Engineer: This site mixes greasy side chains with charges of both signs, so a binder must cover the former while satisfying the latter. The target is a U-box domain-containing protein from Brassica, possibly just one domain.

Target: MVEKERDEAIKKKTEELLRNLYLEKGESSSHSPSSASQWSVSNEPPPYFICPISKEIMQNPHVATDGYTYEADEFKNWLSHGGEKSPMTNLKLVNHNLTPNLALRSAINEWLQQHPYFFDLP

Starting 63-residue minibinder: SLGMAVRELIYSAARRYGRRPPDEAAELFVAEARRRYPRELSEYRLRNLGRFFRRLVRELQAQ

A model of the two together, with the target as the first chain:
């Protein structure tokens, strides 16, 4: 009896908070974006923040010898399963060195600070 | 769907962890979500889910 009431309170509060997040996004969309601002209306990250392997925002972007930037752990995992080839070109890599992309990491972190409640459930 | 699965995980974690300190509850929830959906939930999504869950626990405890 008491457990059932607590479960209903949990569900009610959860749905209330989710609805409030969606309403805030909907209210923001009532402001028509300028043609140059379509990039920001959806709260989607810029495509160049996205790891080509994982398809997610990079937290620790590194440049590989093929010239592409990847999430460091995803690139290492790719090598452990796919051997010596570039994920983007399927050509042999010169070597497996990774160099931090500090400018990109800073840009990503700044974007995330401006979007602290970016929340995309399917 | 993933959204339904994540909702059910939120409900069950709130039942189990909802009386813990909110930061600790969020850490437990994130660890479980990462374990269950390692391919579906990126670290960025997990961070945002953790923030949501922390707020949920705080609000449940405030009632």
């Amino acid at each position: 009896m008491v457990e059932k009431e607590r479960d209903e309170a949990i569900k009610k509060k959860t749905e209330e908070l989710l609805r409030n997040l969606y309403l805030e996004k909907g209210e923001s969309s009532s402001h028509s974006p300028s043609s140059a601002s379509q990039w920001s209306v959806s709260n989607e990250p810029p495509p160049y923040f996205i790891c080509p392997i994982s398809k997610e925002i990079m937290q620790n972007p590194h440049v590989a010898t093929d010239g592409y930037t990847y999430e460091a752990d995803e690139f290492k995992n790719w090598l452990s399963h796919g051997g010596e080839k570039s994920p983007m070109t399927n050509l042999k890599l010169v070597n497996h060195n990774l160099t931090p992309n500090l400018a990109l990491r800073s840009a990503i972190n700044e974007w995330l600070q401006q979007h602290p409640y970016f929340f995309d459930l399917p | 769907s993933l959204g339904m699965a994540v909702r059910e995980l939120i409900y069950s974690a709130a039942r189990r962890y909802g009386r813990r300190p909110p930061d600790e509850a969020a850490e437990l929830f994130v660890a479980e979500a990462r374990r269950r959906y390692p391919r579906e939930l990126s670290e960025y999504r997990l961070r945002n889910l953790g923030r949501f869950f922390r707020r949920l626990v705080r609000e449940l405890q405030a009632q």

Analyst: The binder meets it mainly through helices 1 and 3. All structures and outcomes here come from computation, not measurement. Each mutant is made from, and compared with, the best design so far, the incumbent.

Engineer: What about Tyr11→Arg + Tyr44→Phe + Glu59→Pro? Tyr11 touches target Lys11 and Thr14 and hydrogen-bonds to Glu15, Tyr44 meets target Leu112, and Glu59 pairs with target Lys13.

Analyst: It is predicted to bind far more weakly, with no reliable placement. Proline may disrupt helix 3, though its effect isn't isolated.

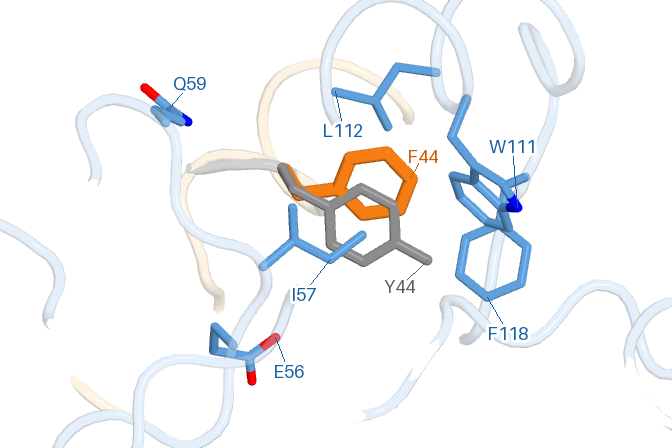
Tyr44→Phe overlaid on the incumbent's pose near target Trp111 and Leu112, with the old side chain gray, the new orange and target residues blue. These views use one predicted model apiece and draw its polar contacts as dashes; only those that persist from model to model count as bonds in the text.

Engineer: And Arg7→Ile + Phe52→Tyr + Leu56→Ile? Arg7 forms a salt bridge with target Glu15, while Phe52 and Leu56 share target Leu17.

Analyst: The modelled interface deteriorates, leaving new contacts uncertain. Isoleucine cannot keep that bridge, which may contribute.

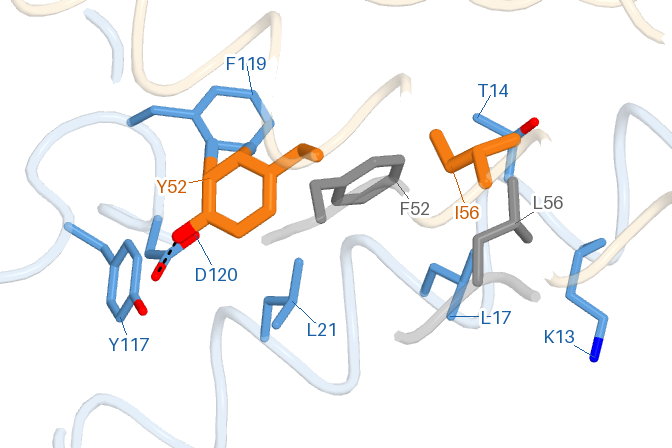
Phe52→Tyr + Leu56→Ile beside target Thr14 and Leu17.

Engineer: Arg15→Asn + Glu43→Met + Arg45→Glu? The arginines pair with target Asp7 and Asp120 respectively; Glu43 has no steady partner.

Analyst: These are predicted to diminish binding. The pose is unresolved, but removing positive charges opposite aspartates is a plausible cost.

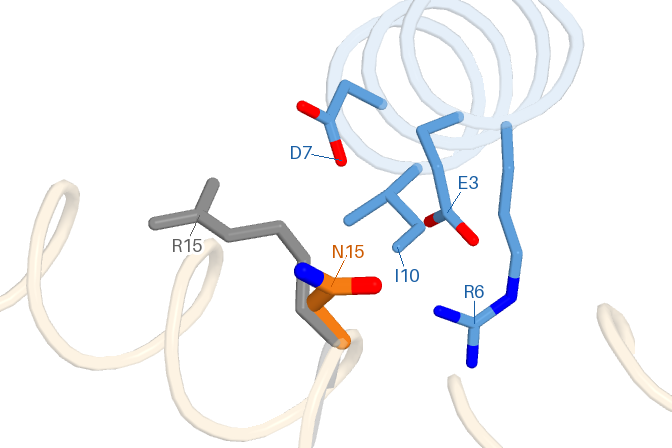
Arg15→Asn overlaid near target Glu3 and Asp7.

Engineer: How about Arg15→Leu + Leu49→Val + Glu59→Phe? The originals contact target Asp7, Phe119 and Lys13, in that order.

Analyst: Predicted binding is weaker, without a dependable pose. Hydrophobic side chains probably cannot make up for the salt bridges of Arg15 and Glu59.

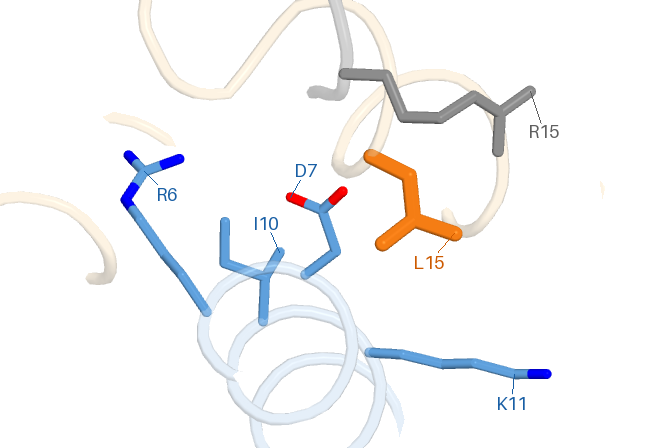
Arg15→Leu beside target Asp7 and Ile10.

Engineer: Take Arg51→Tyr + Leu60→Ile, both on helix 3. Arg51 hydrogen-bonds to target Pro116's backbone; Leu60 rests against target Ile10 and Lys13.

Analyst: The modelled interface deteriorates, and its geometry is unclear. Isoleucine branches nearer the backbone than leucine and may fit less well, but either change could be responsible.

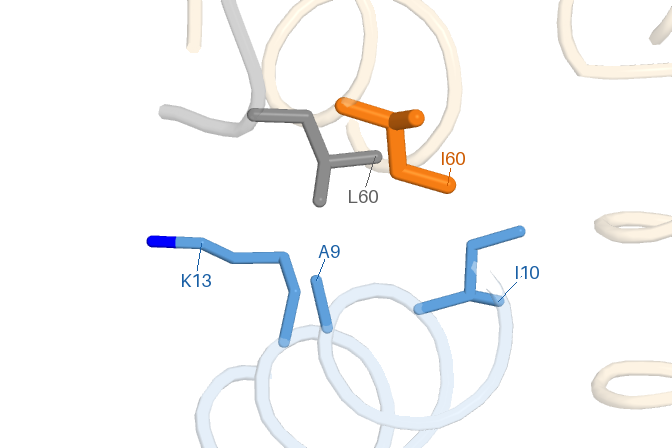
Leu60→Ile beside target Ile10 and Lys13.

Engineer: What of Arg7→Ser + Phe52→Thr? Arg7 pairs with target Glu15, and Phe52 covers target Thr14, Leu17, Leu18 and Leu21.

Analyst: This mutant is predicted to bind more weakly. Its contacts are unsettled, but threonine likely covers that leucine patch less well than a ring.

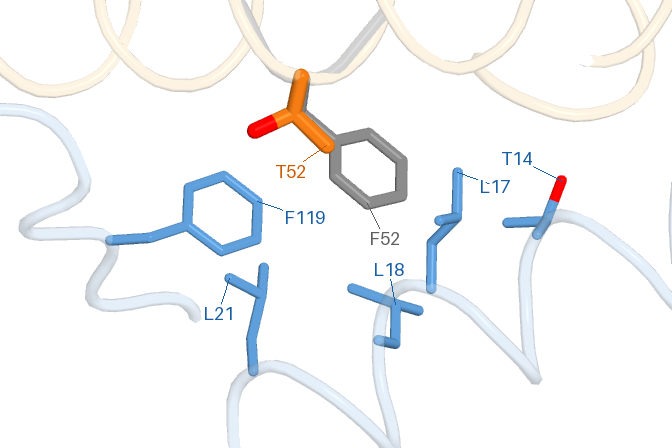
Phe52→Thr overlaid near target Leu17, Leu18 and Leu21.

Engineer: Arg15→Met + Tyr44→Asp + Leu49→Gln? Their target partners include Asp7, Leu112 and Phe119, respectively.

Analyst: The set is predicted to diminish binding and yields no trustworthy pose. It removes a charge pair and puts polar groups where greasy contacts were, and both could hurt.

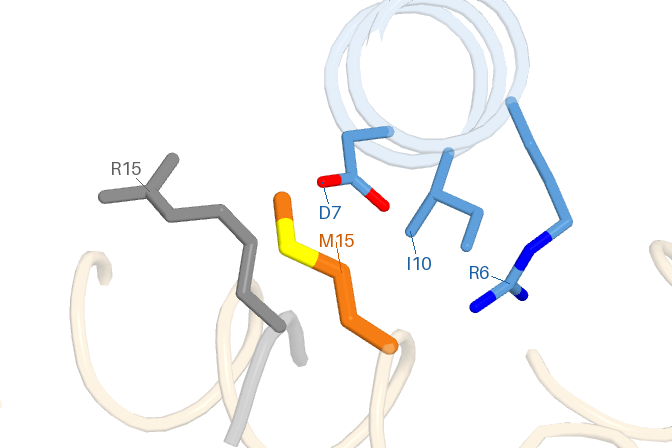
Arg15→Met beside target Arg6, Asp7 and Ile10.

Engineer: Consider Ala14→Gln + Leu49→Gln. Ala14 touches target Ile10 and hydrogen-bonds through its backbone to target Arg6; Leu49 leans on target Phe119.

Analyst: The modelled interface deteriorates, with no clear placement. Glutamine may be too large at 14 or too polar at 49.

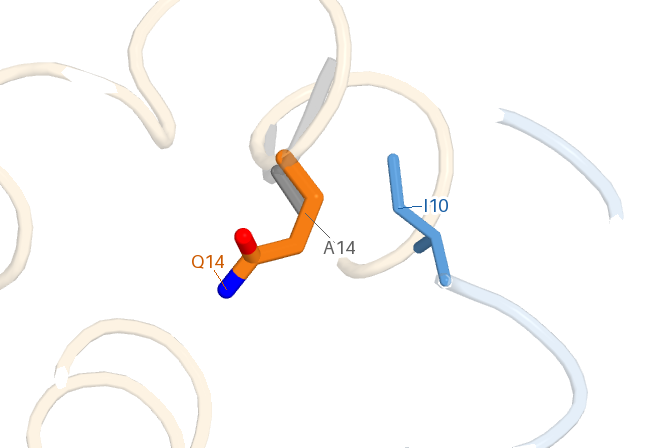
Ala14→Gln overlaid near target Ile10.

Engineer: And Ala14→Tyr + Arg15→Trp, on helix 1? Both backbones bond to target Arg6, and the residues lie against target Ile10 and Asp7.

Analyst: Weaker binding is predicted. The rings cannot be placed reliably, though crowding and the missing salt bridge are reasonable suspects.

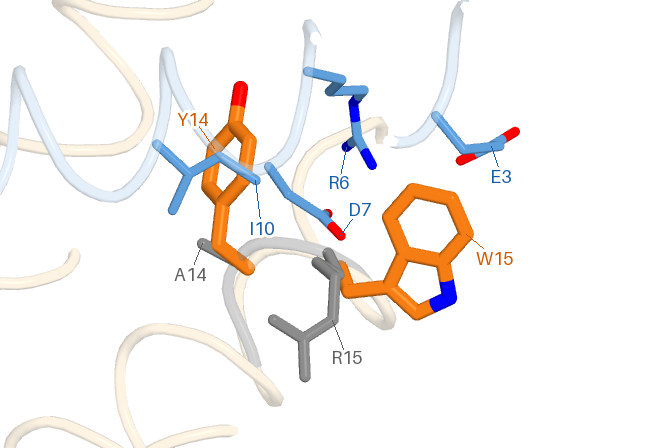
Ala14→Tyr + Arg15→Trp overlaid near target Arg6, Asp7 and Ile10.

Engineer: Arg15→Pro + Glu43→Asp? Arg15 engages target Arg6 and Asp7, whereas Glu43 holds nothing consistently.

Analyst: The pair is predicted to diminish binding, and the pose is uncertain. Proline removes the charge and may also distort helix 1.

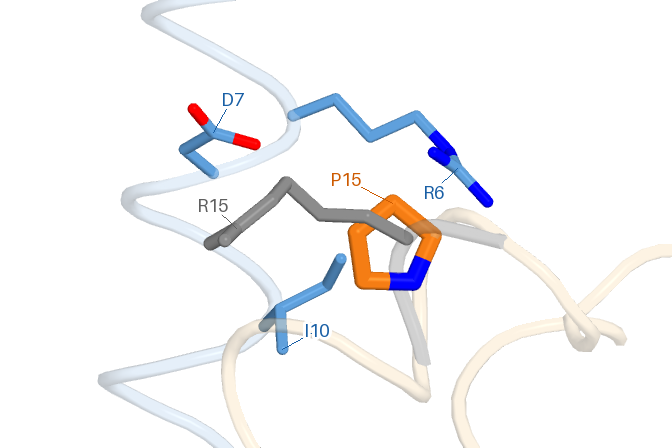
Arg15→Pro overlaid near target Arg6 and Asp7.

Engineer: What happens with Phe52→Tyr + Glu59→Asp? Phe52 sits on the target's leucine patch; Glu59 touches target Leu17 and pairs with Lys13.

Analyst: The modelled interface deteriorates despite the similar chemistry. Without a firm pose, I can only infer that the hydroxyl suits the patch poorly, or that aspartate is too short.

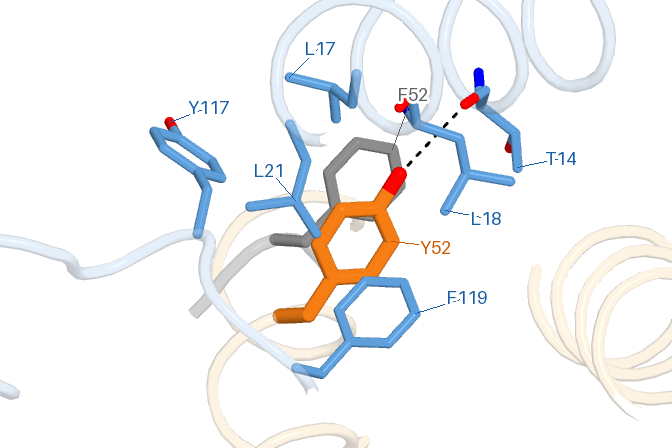
Phe52→Tyr beside target Leu17, Leu18 and Leu21.

Engineer: Glu43→Ala + Glu59→Asn + Leu60→Met? Glu43 lacks a regular partner, while the other two contact target Lys13.

Analyst: It is predicted to bind more weakly, with unresolved contacts. Neutral asparagine cannot form the lysine salt bridge, which may matter.

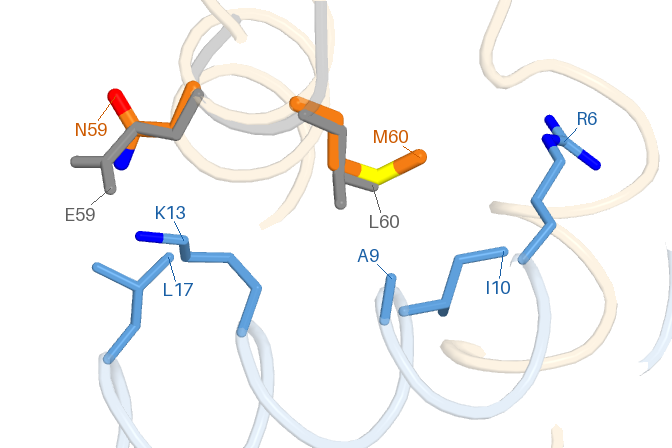
Glu59→Asn + Leu60→Met overlaid near target Ile10, Lys13 and Leu17.

Engineer: How does Arg7→Leu + Leu60→Gly fare? Arg7 bridges to target Glu15, and Leu60 covers target Ile10 and Lys13.

Analyst: The modelled interface deteriorates sharply, and no credible pose emerges. Glycine offers no side chain and tends to loosen helices, perhaps compounding the lost bridge.

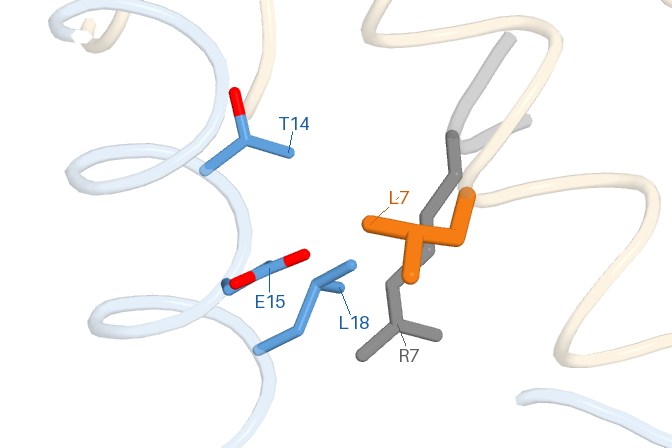
Arg7→Leu beside target Glu15 and Leu18.

Engineer: And Gly3→Glu + Asn48→Gln? Gly3, on helix 1, only grazes target Pro122; Asn48, on helix 3, brushes target Pro116, Phe118 and Phe119.

Analyst: This mutant is predicted to bind more tightly and becomes the incumbent. The pose shifts: binder Glu3 lies against target Trp39, while Gln48 touches target Tyr117 and hydrogen-bonds to it and to Phe118's backbone. Binder Ser42 gains a hydrogen bond to target Glu44, and binder Tyr44 reaches target Glu44 and Pro45. Glutamine's extra reach may help, but neither change is tested alone.

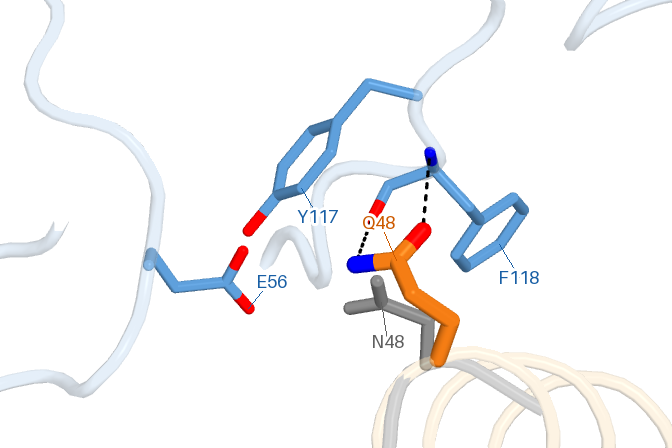
Asn48→Gln near target Tyr117 and Phe118, with the earlier binder overlaid on the mutant's pose.

Engineer: From there, Glu43→Phe + Tyr44→Leu + Arg51→Ile? Glu43 still has no steady partner, and Tyr44 touches target Glu44, Pro45 and Tyr117. Arg51 now pairs with target Glu56, touches Asp120 and bonds to Lys55's backbone.

Analyst: Together they are predicted to boost binding greatly, and all carry forward. In another shifted pose, Phe43 meets target Glu56, Leu44 nestles against target Ile57 and Trp111, and Ile51 covers target Leu112. Binder Glu3 and Val6 gain target Phe119, and Arg45 bonds to target Phe118's backbone. Binder Glu3 leaves target Trp39, and Ser42 loses its hydrogen bond. Better hydrophobic fit probably outweighs the lost polar contacts, though no single change can take the credit.

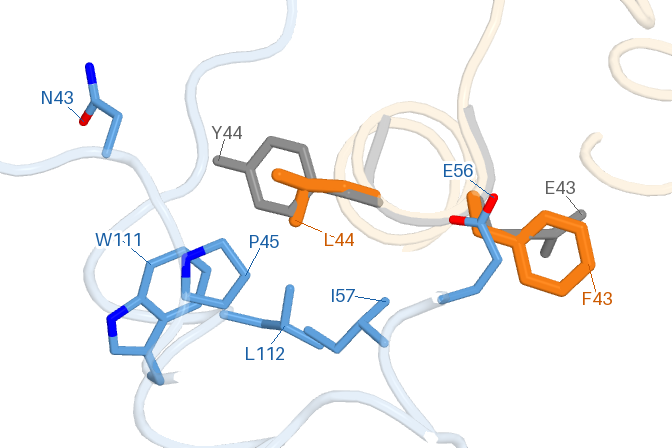
Glu43→Phe + Tyr44→Leu near target Glu56, Ile57 and Trp111, with the earlier binder overlaid on the mutant's pose.

Engineer: What about Phe43→Glu + Gln48→Arg + Leu56→Arg? Phe43 touches target Glu56, Gln48 now bonds to the backbones of target His115 and Tyr117, and Leu56 contacts target Lys13, Thr14 and Leu17.

Analyst: Predicted binding is much weaker, with no settled pose. Like charges may repel, Glu43 against target Glu56 and Arg56 against target Lys13.

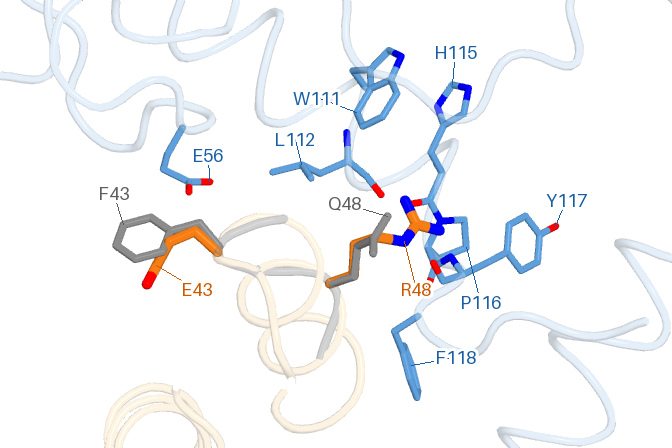
Phe43→Glu + Gln48→Arg overlaid near target Glu56, His115 and Tyr117.

Engineer: And Arg19→Asn + Leu44→Ala + Leu49→Trp? Loop residue Arg19 touches the similarly charged target Arg6, Leu44 meets target Ile57 and Trp111, and Leu49 now contacts target Phe118.

Analyst: The modelled interface deteriorates severely, leaving contacts undetermined. Alanine may leave a gap and tryptophan may crowd its neighbors, outweighing any relief from repulsion.

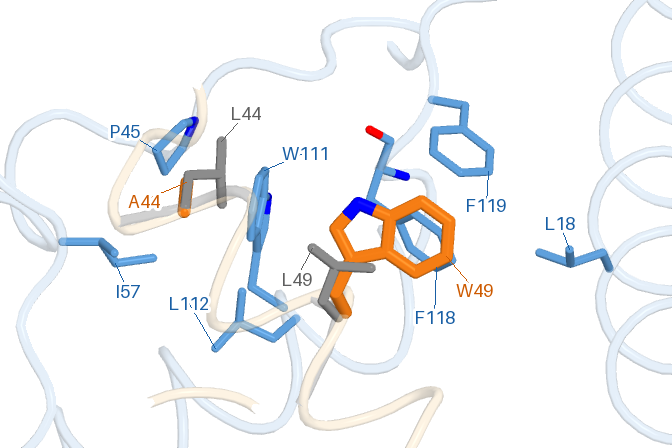
Leu44→Ala + Leu49→Trp overlaid near target Ile57, Trp111 and Phe118.

Engineer: Which design comes out best overall?

Analyst: The one carrying Gly3→Glu + Glu43→Phe + Tyr44→Leu + Asn48→Gln + Arg51→Ile. It is predicted to bind far more tightly than the start, with a confidently modelled interface.

Final sequence: SLEMAVRELIYSAARRYGRRPPDEAAELFVAEARRRYPRELSFLRLRQLGIFFRRLVRELQAQ

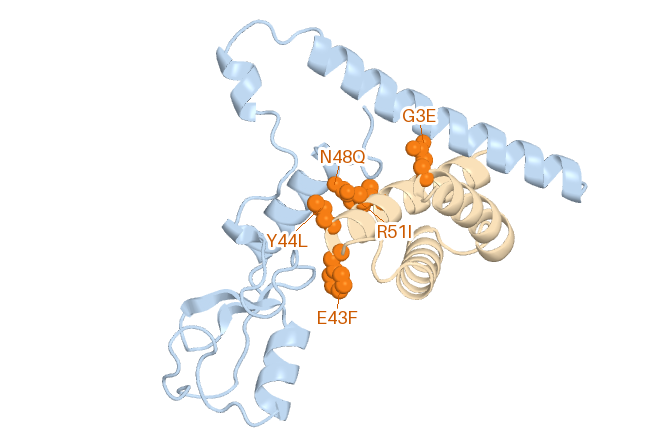
The final complex, with the target pale blue, the binder pale orange and side chains that differ from the start as orange spheres.

Engineer: So what does this target want from a binder?

Analyst: The predictions favor hydrophobic contacts bordered by matched charges. Binder Phe52, Leu56 and Leu60 cover the target helix from Ile10 to Leu18, joined by aromatic Tyr11 and small Ala14. Binder Arg7, Arg15, Arg45 and Glu59 supply long charged side chains opposite target Glu15, Asp7, Asp120 and Lys13.

Around the target's loops and its Trp111 and Leu112, they favor nonpolar Phe43, Leu44, Leu49 and Ile51 on the binder, with Gln48 offering hydrogen bonds to the target backbone. They disfavor helical prolines, lost salt bridges at 7, 15 or 59, new like-charge pairs, and shrinking or charging the central hydrophobic residues. Because every mutant combines changes, each single-position preference remains an inference.